# Reshaping a nanobody interface, residue by residue

Our target is an (S)-ureidoglycine aminohydrolase cupin domain-containing protein from Chloroflexota.

Target sequence: MNASRQNITSTTVSETNLDPWPIGKENILSGDAEAYGTVLWQSKDKLLCNGVWSCTAGKFNWEYTWNETFYLTQGKMTISVNNAESTEYNAGDLVFIPNGTSTTWTIIEPVRKVFHLESETPLEF

Starting nanobody, numbered sequentially rather than by an antibody scheme: DVQLVESGGGLVQPGGSLRLSCAASESISGIGFMAWYRQGPGEQRELVAVISKGGSEGYADSVKGRFTISRDNAKNMVYLLMSNLRPEDTAVYYCNRRASEPWGQGTQVTVSS

Predicted complex (target, then binder):
């Protein structure tokens, strides 16, 4: 019955083992775009979560139904919003994407990121 | 909330095939990822296969080409078809959604001559 208590959870981002996290086939535009990820922690109400994610070179669409903050630790990519001009992001960049954003991601060099998601409705994975 | 019951395990010879089933107590059609995990003797639990609600599949390198995950949302079932089984596939297999607890009892698969 009781939820997990106040425990610190942590991981070394560069060494975190990631599991397959396939991008929906309908969203893949080109390349292999093989994604991997793990959730480090999720809140009891499932409105918040964070973790680590990686992806190989490729291009895909993502329609945001949550807010995402991510920090890119490795790689190079671009994001365009509503098929407008792309913005390039590199390791060291902190990025926020608000709920409702229609994006296209192009992974140029394989990426690894730390993410935090915030949703108005429970996140279901 | 959703209860998941694994079945279909057993004793099989190397090279054999086995199909595991996972029955859900409620609809799984809205669940983003369903997955199979396994835990061998003295080992940590590892993800074996994952399938999105849209049908995209992912596999651990150790099972690529030999295992196939599928989901039948109408029947609230998830399956793992295992072929060309090897002794190192011996483990208790668990069905679950990603990043979720609790775990069920699992189903034992033993690959031995």
């Amino acid at each position: 019955m009781n939820a997990s208590r106040q425990n610190i959870t942590s991981t070394t981002v560069s060494e975190t083992n990631l599991d397959p996290w396939p991008i929906g086939k309908e969203n893949i535009l080109s390349g292999d775009a093989e994604a991997y990820g793990t959730v480090l922690w999720q809140s009891k109400d499932k409105l918040l979560c964070n973790g680590v994610w990686s992806c190989t070179a490729g291009k895909f669409n993502w329609e945001y139904t949550w807010n995402e903050t991510f920090y890119l630790t490795q790689g190079k990519m671009t994001i365009s919003v509503n098929n407008a001009e792309s913005t390039e992001y590199n390791a060291g960049d902190l990025v926020f994407i608000p709920n409702g954003t229609s994006t296209t991601w192009t992974i140029i060099e394989p990426v690894r990121k730390v993410f935090h998601l915030e949703s108005e409705t429970p996140l279901e994975f | 909330d959703v209860q998941l019951v694994e079945s279909g395990g057993g004793l099989v010879q190397p090279g054999g095939s086995l199909r595991l089933s996972c029955a859900a107590s409620e609809s799984i059609s809205g669940i983003g990822f369903m997955a199979w995990y396994r835990q061998g003797p003295g080992e940590q639990r590892e993800l074996v296969a994952v399938i999105s609600k849209g049908g995209s599949e992912g596999y651990a390198d150790s099972v690529k080409g030999r295992f196939t995950i599928s989901r039948d949302n109408a029947k609230n079932m998830v399956y793992l078809l295992m072929s060309n089984l090897r002794p190192e596939d011996t483990a208790v297999y668990y069905c679950n959604r990603r990043a979720s607890e609790p775990w069920g009892q699992g189903t034992q698969v033993t690959v031995s001559s």

All the structures and binding effects we discuss are computed, and only experiments could confirm them.

## 1. F33Y

We begin in the binder's CDR1 with F33Y, where phenylalanine rests against target W21, P22 and F125. Predicted binding is improved, and this variant becomes the running best. Tyrosine keeps those contacts and adds a hydrogen bond to the P22 backbone, while binder R98 now reaches F125. Either addition may help in this setting.

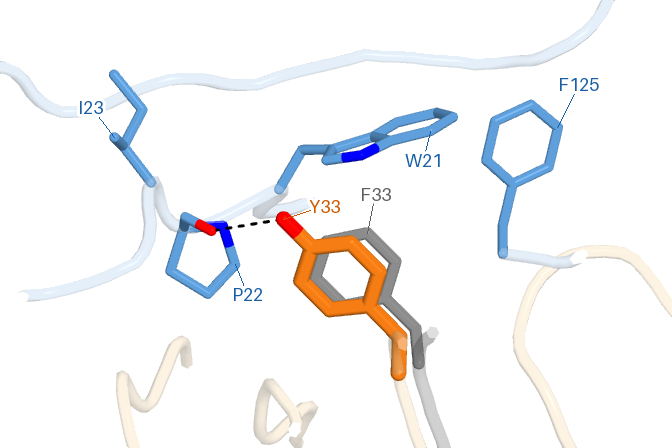
F33Y near target W21, P22 and F125, with the old side chain gray, the new one orange and target residues blue. These views use one predicted model apiece and draw its polar contacts as dashes; the description keeps to bonds found in a majority of the models.

## 2. G32Y and G54Q

Now take G32Y in CDR1 and G54Q in CDR2, replacing glycines that graze target F125 and E26, respectively. The calculation strongly disfavors the pair, so we keep the running best. No reliable bound structure emerges, and we cannot tell from this variant which mutation is responsible.

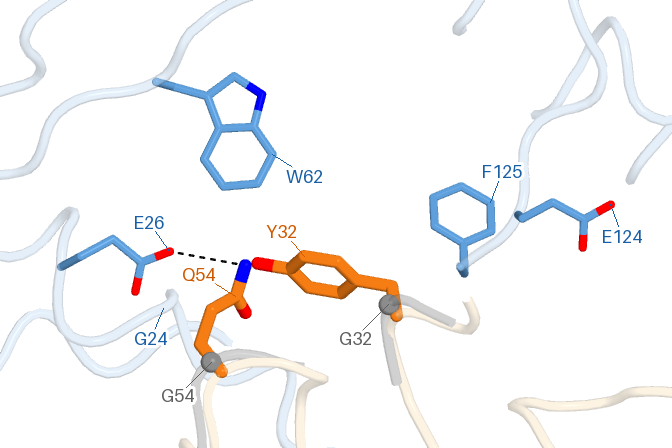
G32Y and G54Q with target E26, E124 and F125.

## 3. S100K

In CDR3, S100K replaces a serine at the edge of contact with target K46. This is predicted to weaken binding greatly, and serine stays. The binder's placement becomes uncertain, perhaps because the two lysines repel each other.

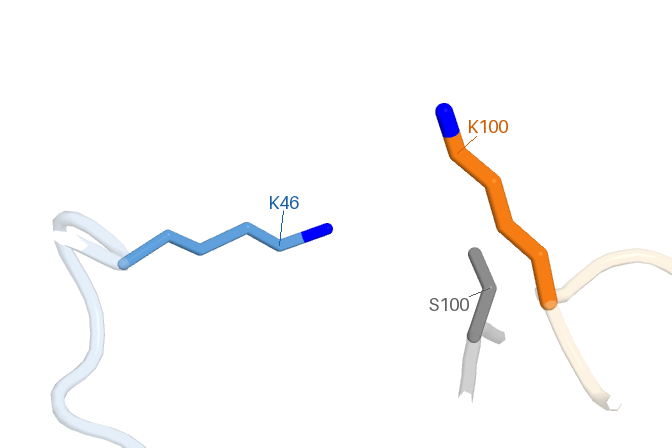
S100K beside target K46.

## 4. Y33W and G55L

Y33W replaces the tyrosine that contacts target W21, P22 and F125, while G55L changes a CDR2 glycine brushing target K25. The variant is far inferior to the running best by the score, and we set it aside. It gives no dependable complex, though crowding is plausible, since both mutations add bulk.

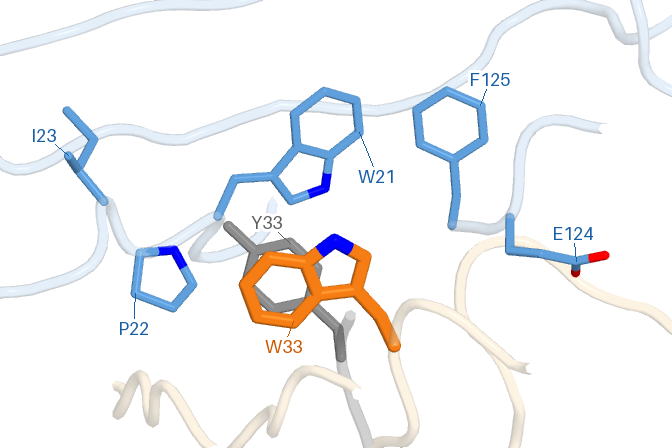
Y33W among target W21, P22 and F125.

## 5. Y33I

What about Y33I alone, at that same contact with target W21, P22 and F125? Predicted binding is sharply reduced, so tyrosine remains. The nanobody finds no convincing position. Isoleucine is hydrophobic, but its short, branched shape probably cannot cover this patch as a flat ring does.

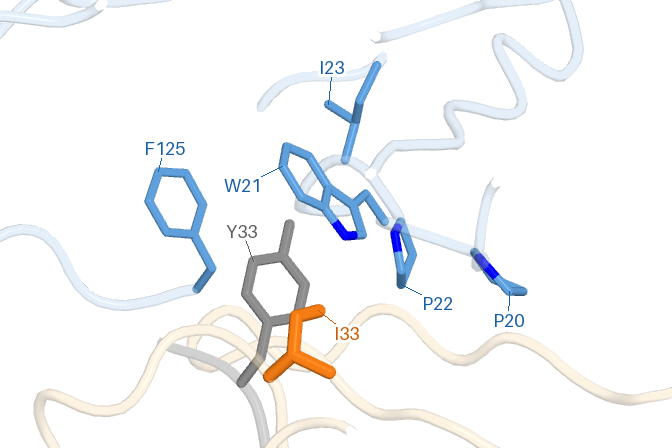
Y33I near target P20, W21, P22 and F125.

## 6. G30S, S52T and E57P

G30S changes a CDR1 glycine with no lasting target contact. In CDR2, S52T and E57P change residues that skim target P22, with S52 also near target G24. The combination is computed to be favorable, and all three mutations enter the running best.

T52 now sits against P22, while S30 has no steady partner and P57 stays marginal. Binder S56 loses its P22 contact and its hydrogen bond to the target I23 backbone, and binder R98 leaves F125. Threonine's extra methyl group or proline's rigidity may outweigh these losses, but we cannot separate their effects.

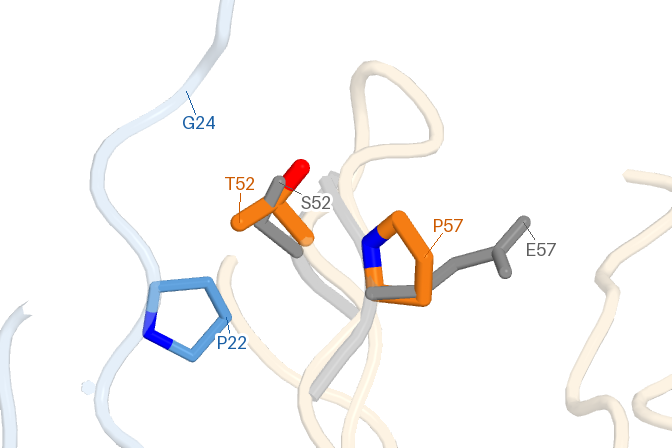
S52T and E57P with target P22 and G24.

## 7. G32W, V50M and P57L

Next come G32W, V50M and P57L. Binder G32 lies just within reach of target F125; in CDR2, V50 presses on target P20 and P22, and P57 grazes P22. Together, the mutations are predicted to weaken binding severely, and none is kept. We get no trustworthy structure, possibly because larger side chains hold the surfaces apart.

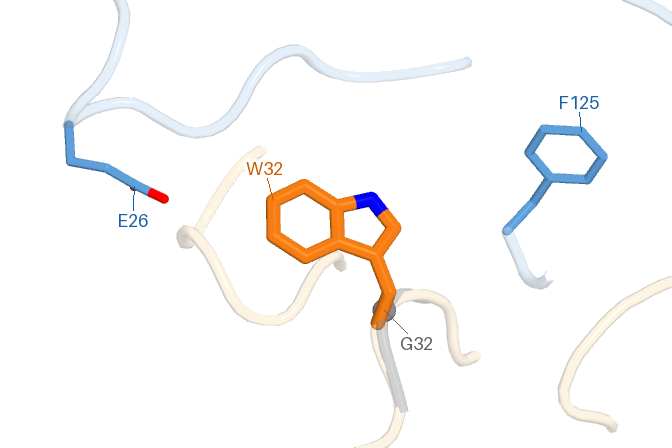
G32W laid onto the earlier design's pose, near target E26 and F125.

## 8. G54Q and R98I

G54Q changes a glycine that now has no consistent target partner. R98I replaces a CDR3 arginine that leans on target W21 and hydrogen-bonds to the backbone of target D19 and P20. Predicted binding is greatly improved, and we carry both forward in the running best.

Q54 meets target E26, and I98 lies against W21 and F125. Binder G32 gains a backbone-to-backbone hydrogen bond with target E124, and binder Y33 gains a hydrogen bond to the W21 backbone. A compact hydrophobic residue plausibly suits this aromatic patch better than arginine, although the credit belongs to the pair. In hindsight, G32Y looks the likelier problem in variant 2.

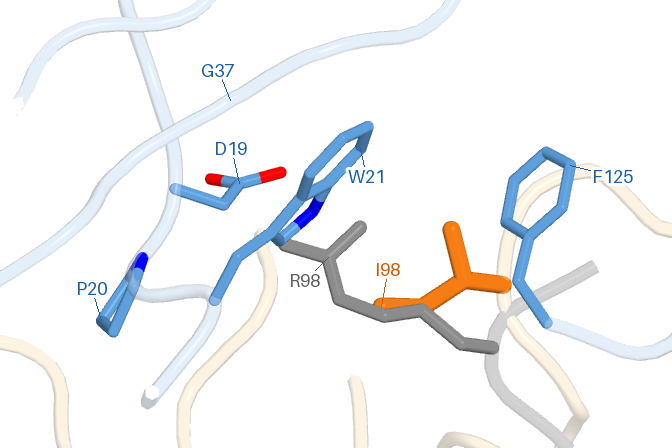
R98I with target D19, P20, W21 and F125.

## 9. Y33R

Consider Y33R. The tyrosine now touches target W21, P22 and F125 and hydrogen-bonds to the backbone of W21 and P22. The mutation is computed to be highly unfavorable, and the running best stands. Arginine retains only F125, binder G32 loses its bond to target E124, and binder I98 loses W21. A flexible, charged chain seems a poor substitute for the ring.

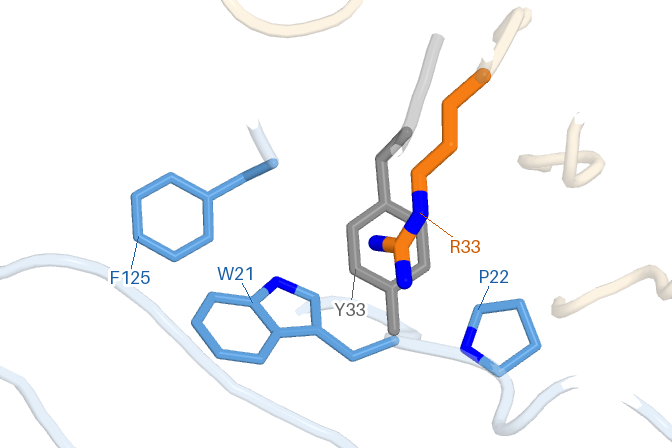
Y33R beside target W21, P22 and F125.

## 10. Y33F

Y33F removes just the hydroxyl from the tyrosine bonded to target W21 and P22. Predicted binding is essentially unchanged, and the running best keeps tyrosine. Phenylalanine loses the hydrogen bonds but still contacts W21, P22 and F125. Compare variant 1: the hydroxyl's value apparently depends on its surroundings, and here the ring seems sufficient.

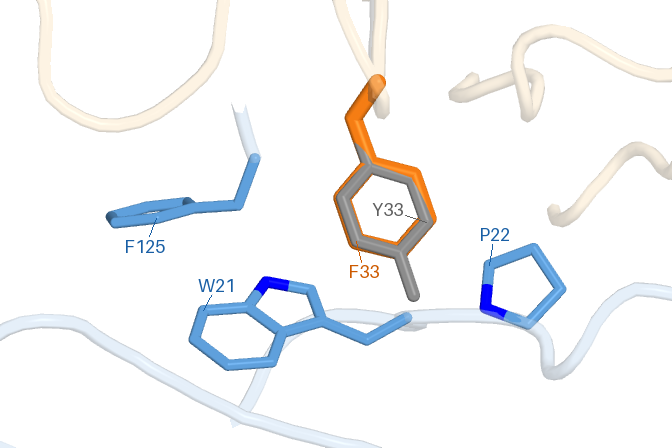
Y33F with target W21, P22 and F125.

## 11. G32A, S56G and R97S

G32A changes the glycine bonded to target E124. S56G removes a CDR2 serine that touches target G24 and hydrogen-bonds to the K25 backbone, and R97S removes a CDR3 positive charge near target K46. The calculation heavily disfavors this set, and we leave it behind.

A32 keeps the E124 bond and adds contact with target F125. G56 only brushes target P22, S97 only brushes F125, and binder A99 loses target V39. Losing the serine's hold may cost more than any relief of charge repulsion returns, but no mutation is isolated here.

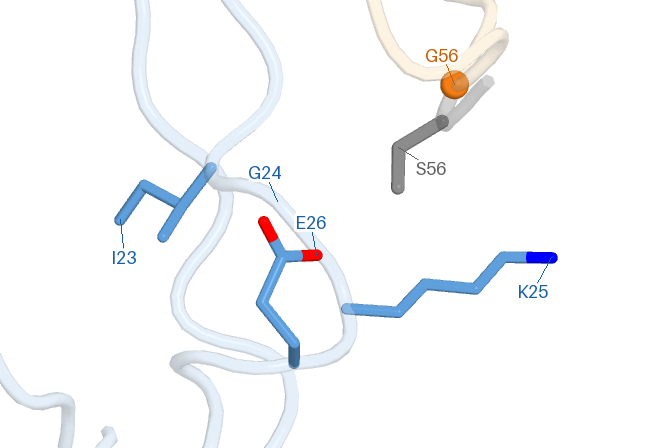
S56G near target G24, K25 and E26.

## 12. Y33R and S56Y

Here Y33R, at the target's W21, P22 and F125 patch, joins S56Y, at the contact with target G24 and K25. Predicted binding is much reduced against the running best, and neither is retained. There is no reliable complex to inspect. Y33R was already costly alone, so we learn little about S56Y.

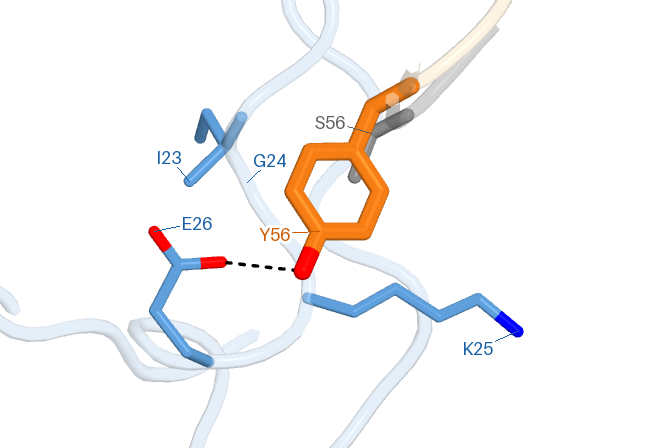
S56Y alongside target I23, G24 and K25.

## 13. Y33W

Now Y33W comes by itself, replacing the ring against target W21, P22 and F125. By the score it is far inferior, so we stay with tyrosine. Tryptophan reaches the same residues and makes a backbone-to-backbone hydrogen bond with F125, but tyrosine's hydrogen bonds disappear. Binder G32, T52 and S56 also lose their respective interactions with target E124, P22 and G24. The larger ring probably fits only by displacing its neighbors.

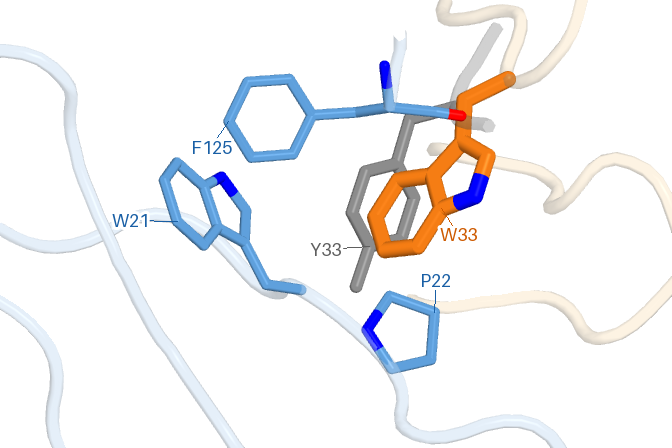
Y33W with target W21, P22 and F125.

## 14. G32R and V50L

G32R replaces the glycine whose backbone pairs with target E124, and V50L lengthens the valine against target P20 and P22. The pair is computed to be very unfavorable and is dropped. No clear binding arrangement emerges. Space may be tight at either site, though neither mutation is tested alone.

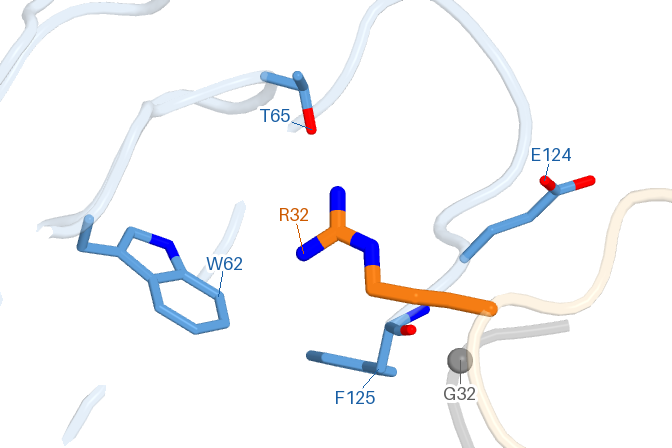
G32R near target W62, T65, E124 and F125.

## 15. Y33H and R97F

Y33H changes the ring on target W21, P22 and F125, while R97F replaces the arginine close to target K46. These mutations are predicted to weaken binding substantially, leaving the running best in place. The modelled complex is too uncertain to interpret. Histidine may be too small and polar for the patch, but F97 could also contribute.

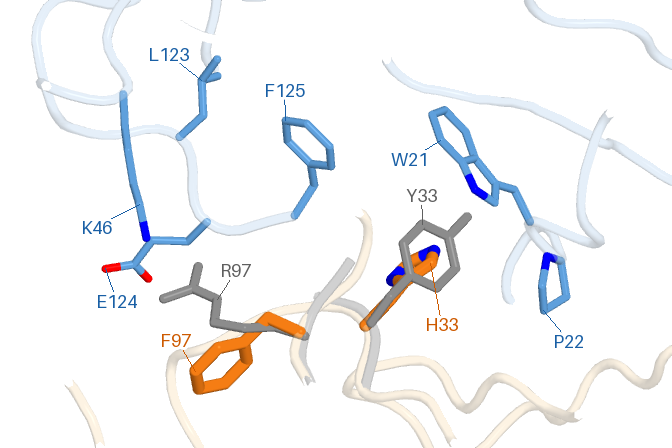
Y33H and R97F laid onto the earlier design's pose, with target W21, P22, K46 and F125.

## 16. S56N and G58K

Back in CDR2, S56N alters the serine holding target G24 and K25, and G58K replaces a glycine lightly touching target P20 and P22. The variant is strongly disfavored by the calculation, and we keep neither mutation. Without a dependable structure, we can only suggest that longer side chains obstruct this loop's close approach.

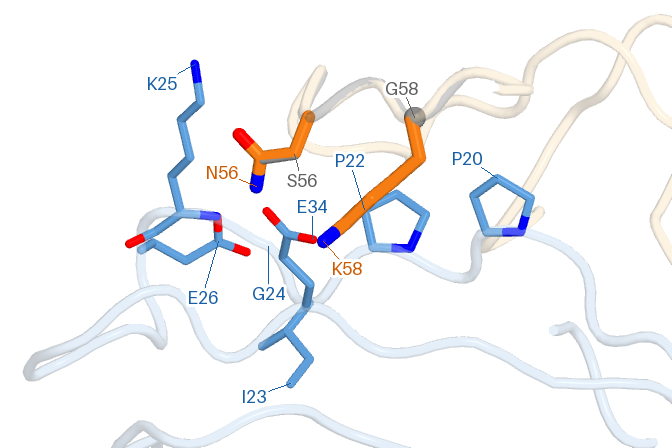
S56N and G58K laid onto the earlier design's pose, near target P20, P22, G24 and K25.

## 17. Y33I, P57R and I98F

Y33I and I98F change residues that share target W21 and F125, while P57R changes a proline on the fringe of target P22. Predicted binding is drastically reduced, and the running best holds. The binder has no settled placement. A ring at 98 apparently cannot compensate for losing the one at 33, at least alongside P57R.

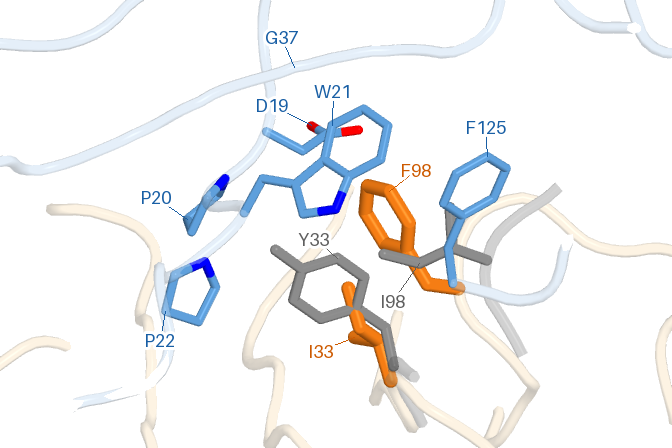
Y33I and I98F among target W21, P22 and F125.

## 18. Y33F and A99H

Y33F trims the tyrosine bonded to target W21 and P22, and A99H enlarges a CDR3 alanine resting on target V39. The pair is computed to be unfavorable and is not adopted.

H99 reaches target W21, T38 and V39. F33 keeps the ring contacts and trades tyrosine's hydrogen bonds for a backbone bond with target F125, while binder G32 loses its bond to target E124. Since Y33F alone was neutral, histidine, by itself or in combination, probably shifts the fit despite its wider reach.

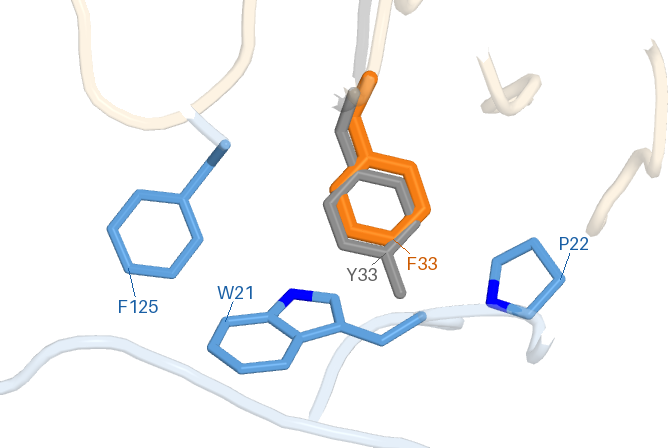
Y33F near target W21, P22 and F125.

## What this target wants from a binder

Our overall best is variant 8, carrying G30S, F33Y, S52T, G54Q, E57P and R98I. Its predicted binding is greatly improved over the start, and its interface is modelled with confidence.

Final sequence: DVQLVESGGGLVQPGGSLRLSCAASESISSIGYMAWYRQGPGEQRELVAVITKQGSPGYADSVKGRFTISRDNAKNMVYLLMSNLRPEDTAVYYCNRIASEPWGQGTQVTVSS

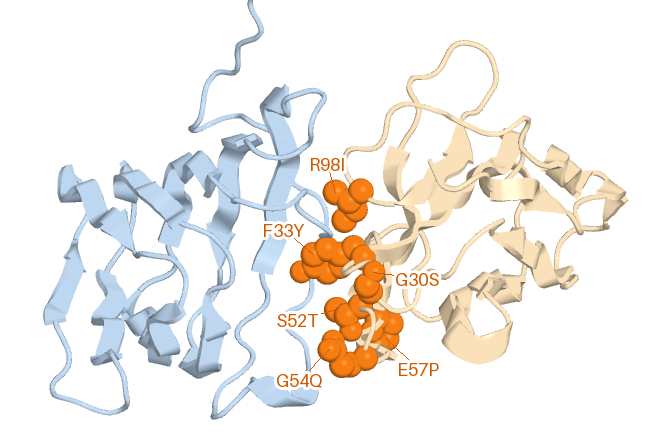
The final complex, with the target pale blue, the binder pale orange and side chains that differ from the start as orange spheres.

The predictions favor a close hydrophobic fit around target W21, P22 and F125. Binder position 33 does best with tyrosine or phenylalanine, supported by isoleucine at 98. Framework L47 covers target D19 and P20, binder V50 and T52 meet P22, and a small A99 rests on target V39.

Around that core, the favored design has G32 bonded to the target E124 backbone, S56 bonded to the target K25 backbone, and Q54 against target E26. In the final model, binder S30 also hydrogen-bonds to E124.

The predictions argue against tryptophan, isoleucine or arginine at 33, and against lysine at 100, near target K46. Enlarging 32, 50 or 56 also fares poorly, although that evidence comes entirely from combinations. Even binder R97, despite its charge near K46, is replaced only in variants that lose ground. Overall, the calculations favor a six-membered aromatic ring at the center, with compact neighbors that let the backbones meet.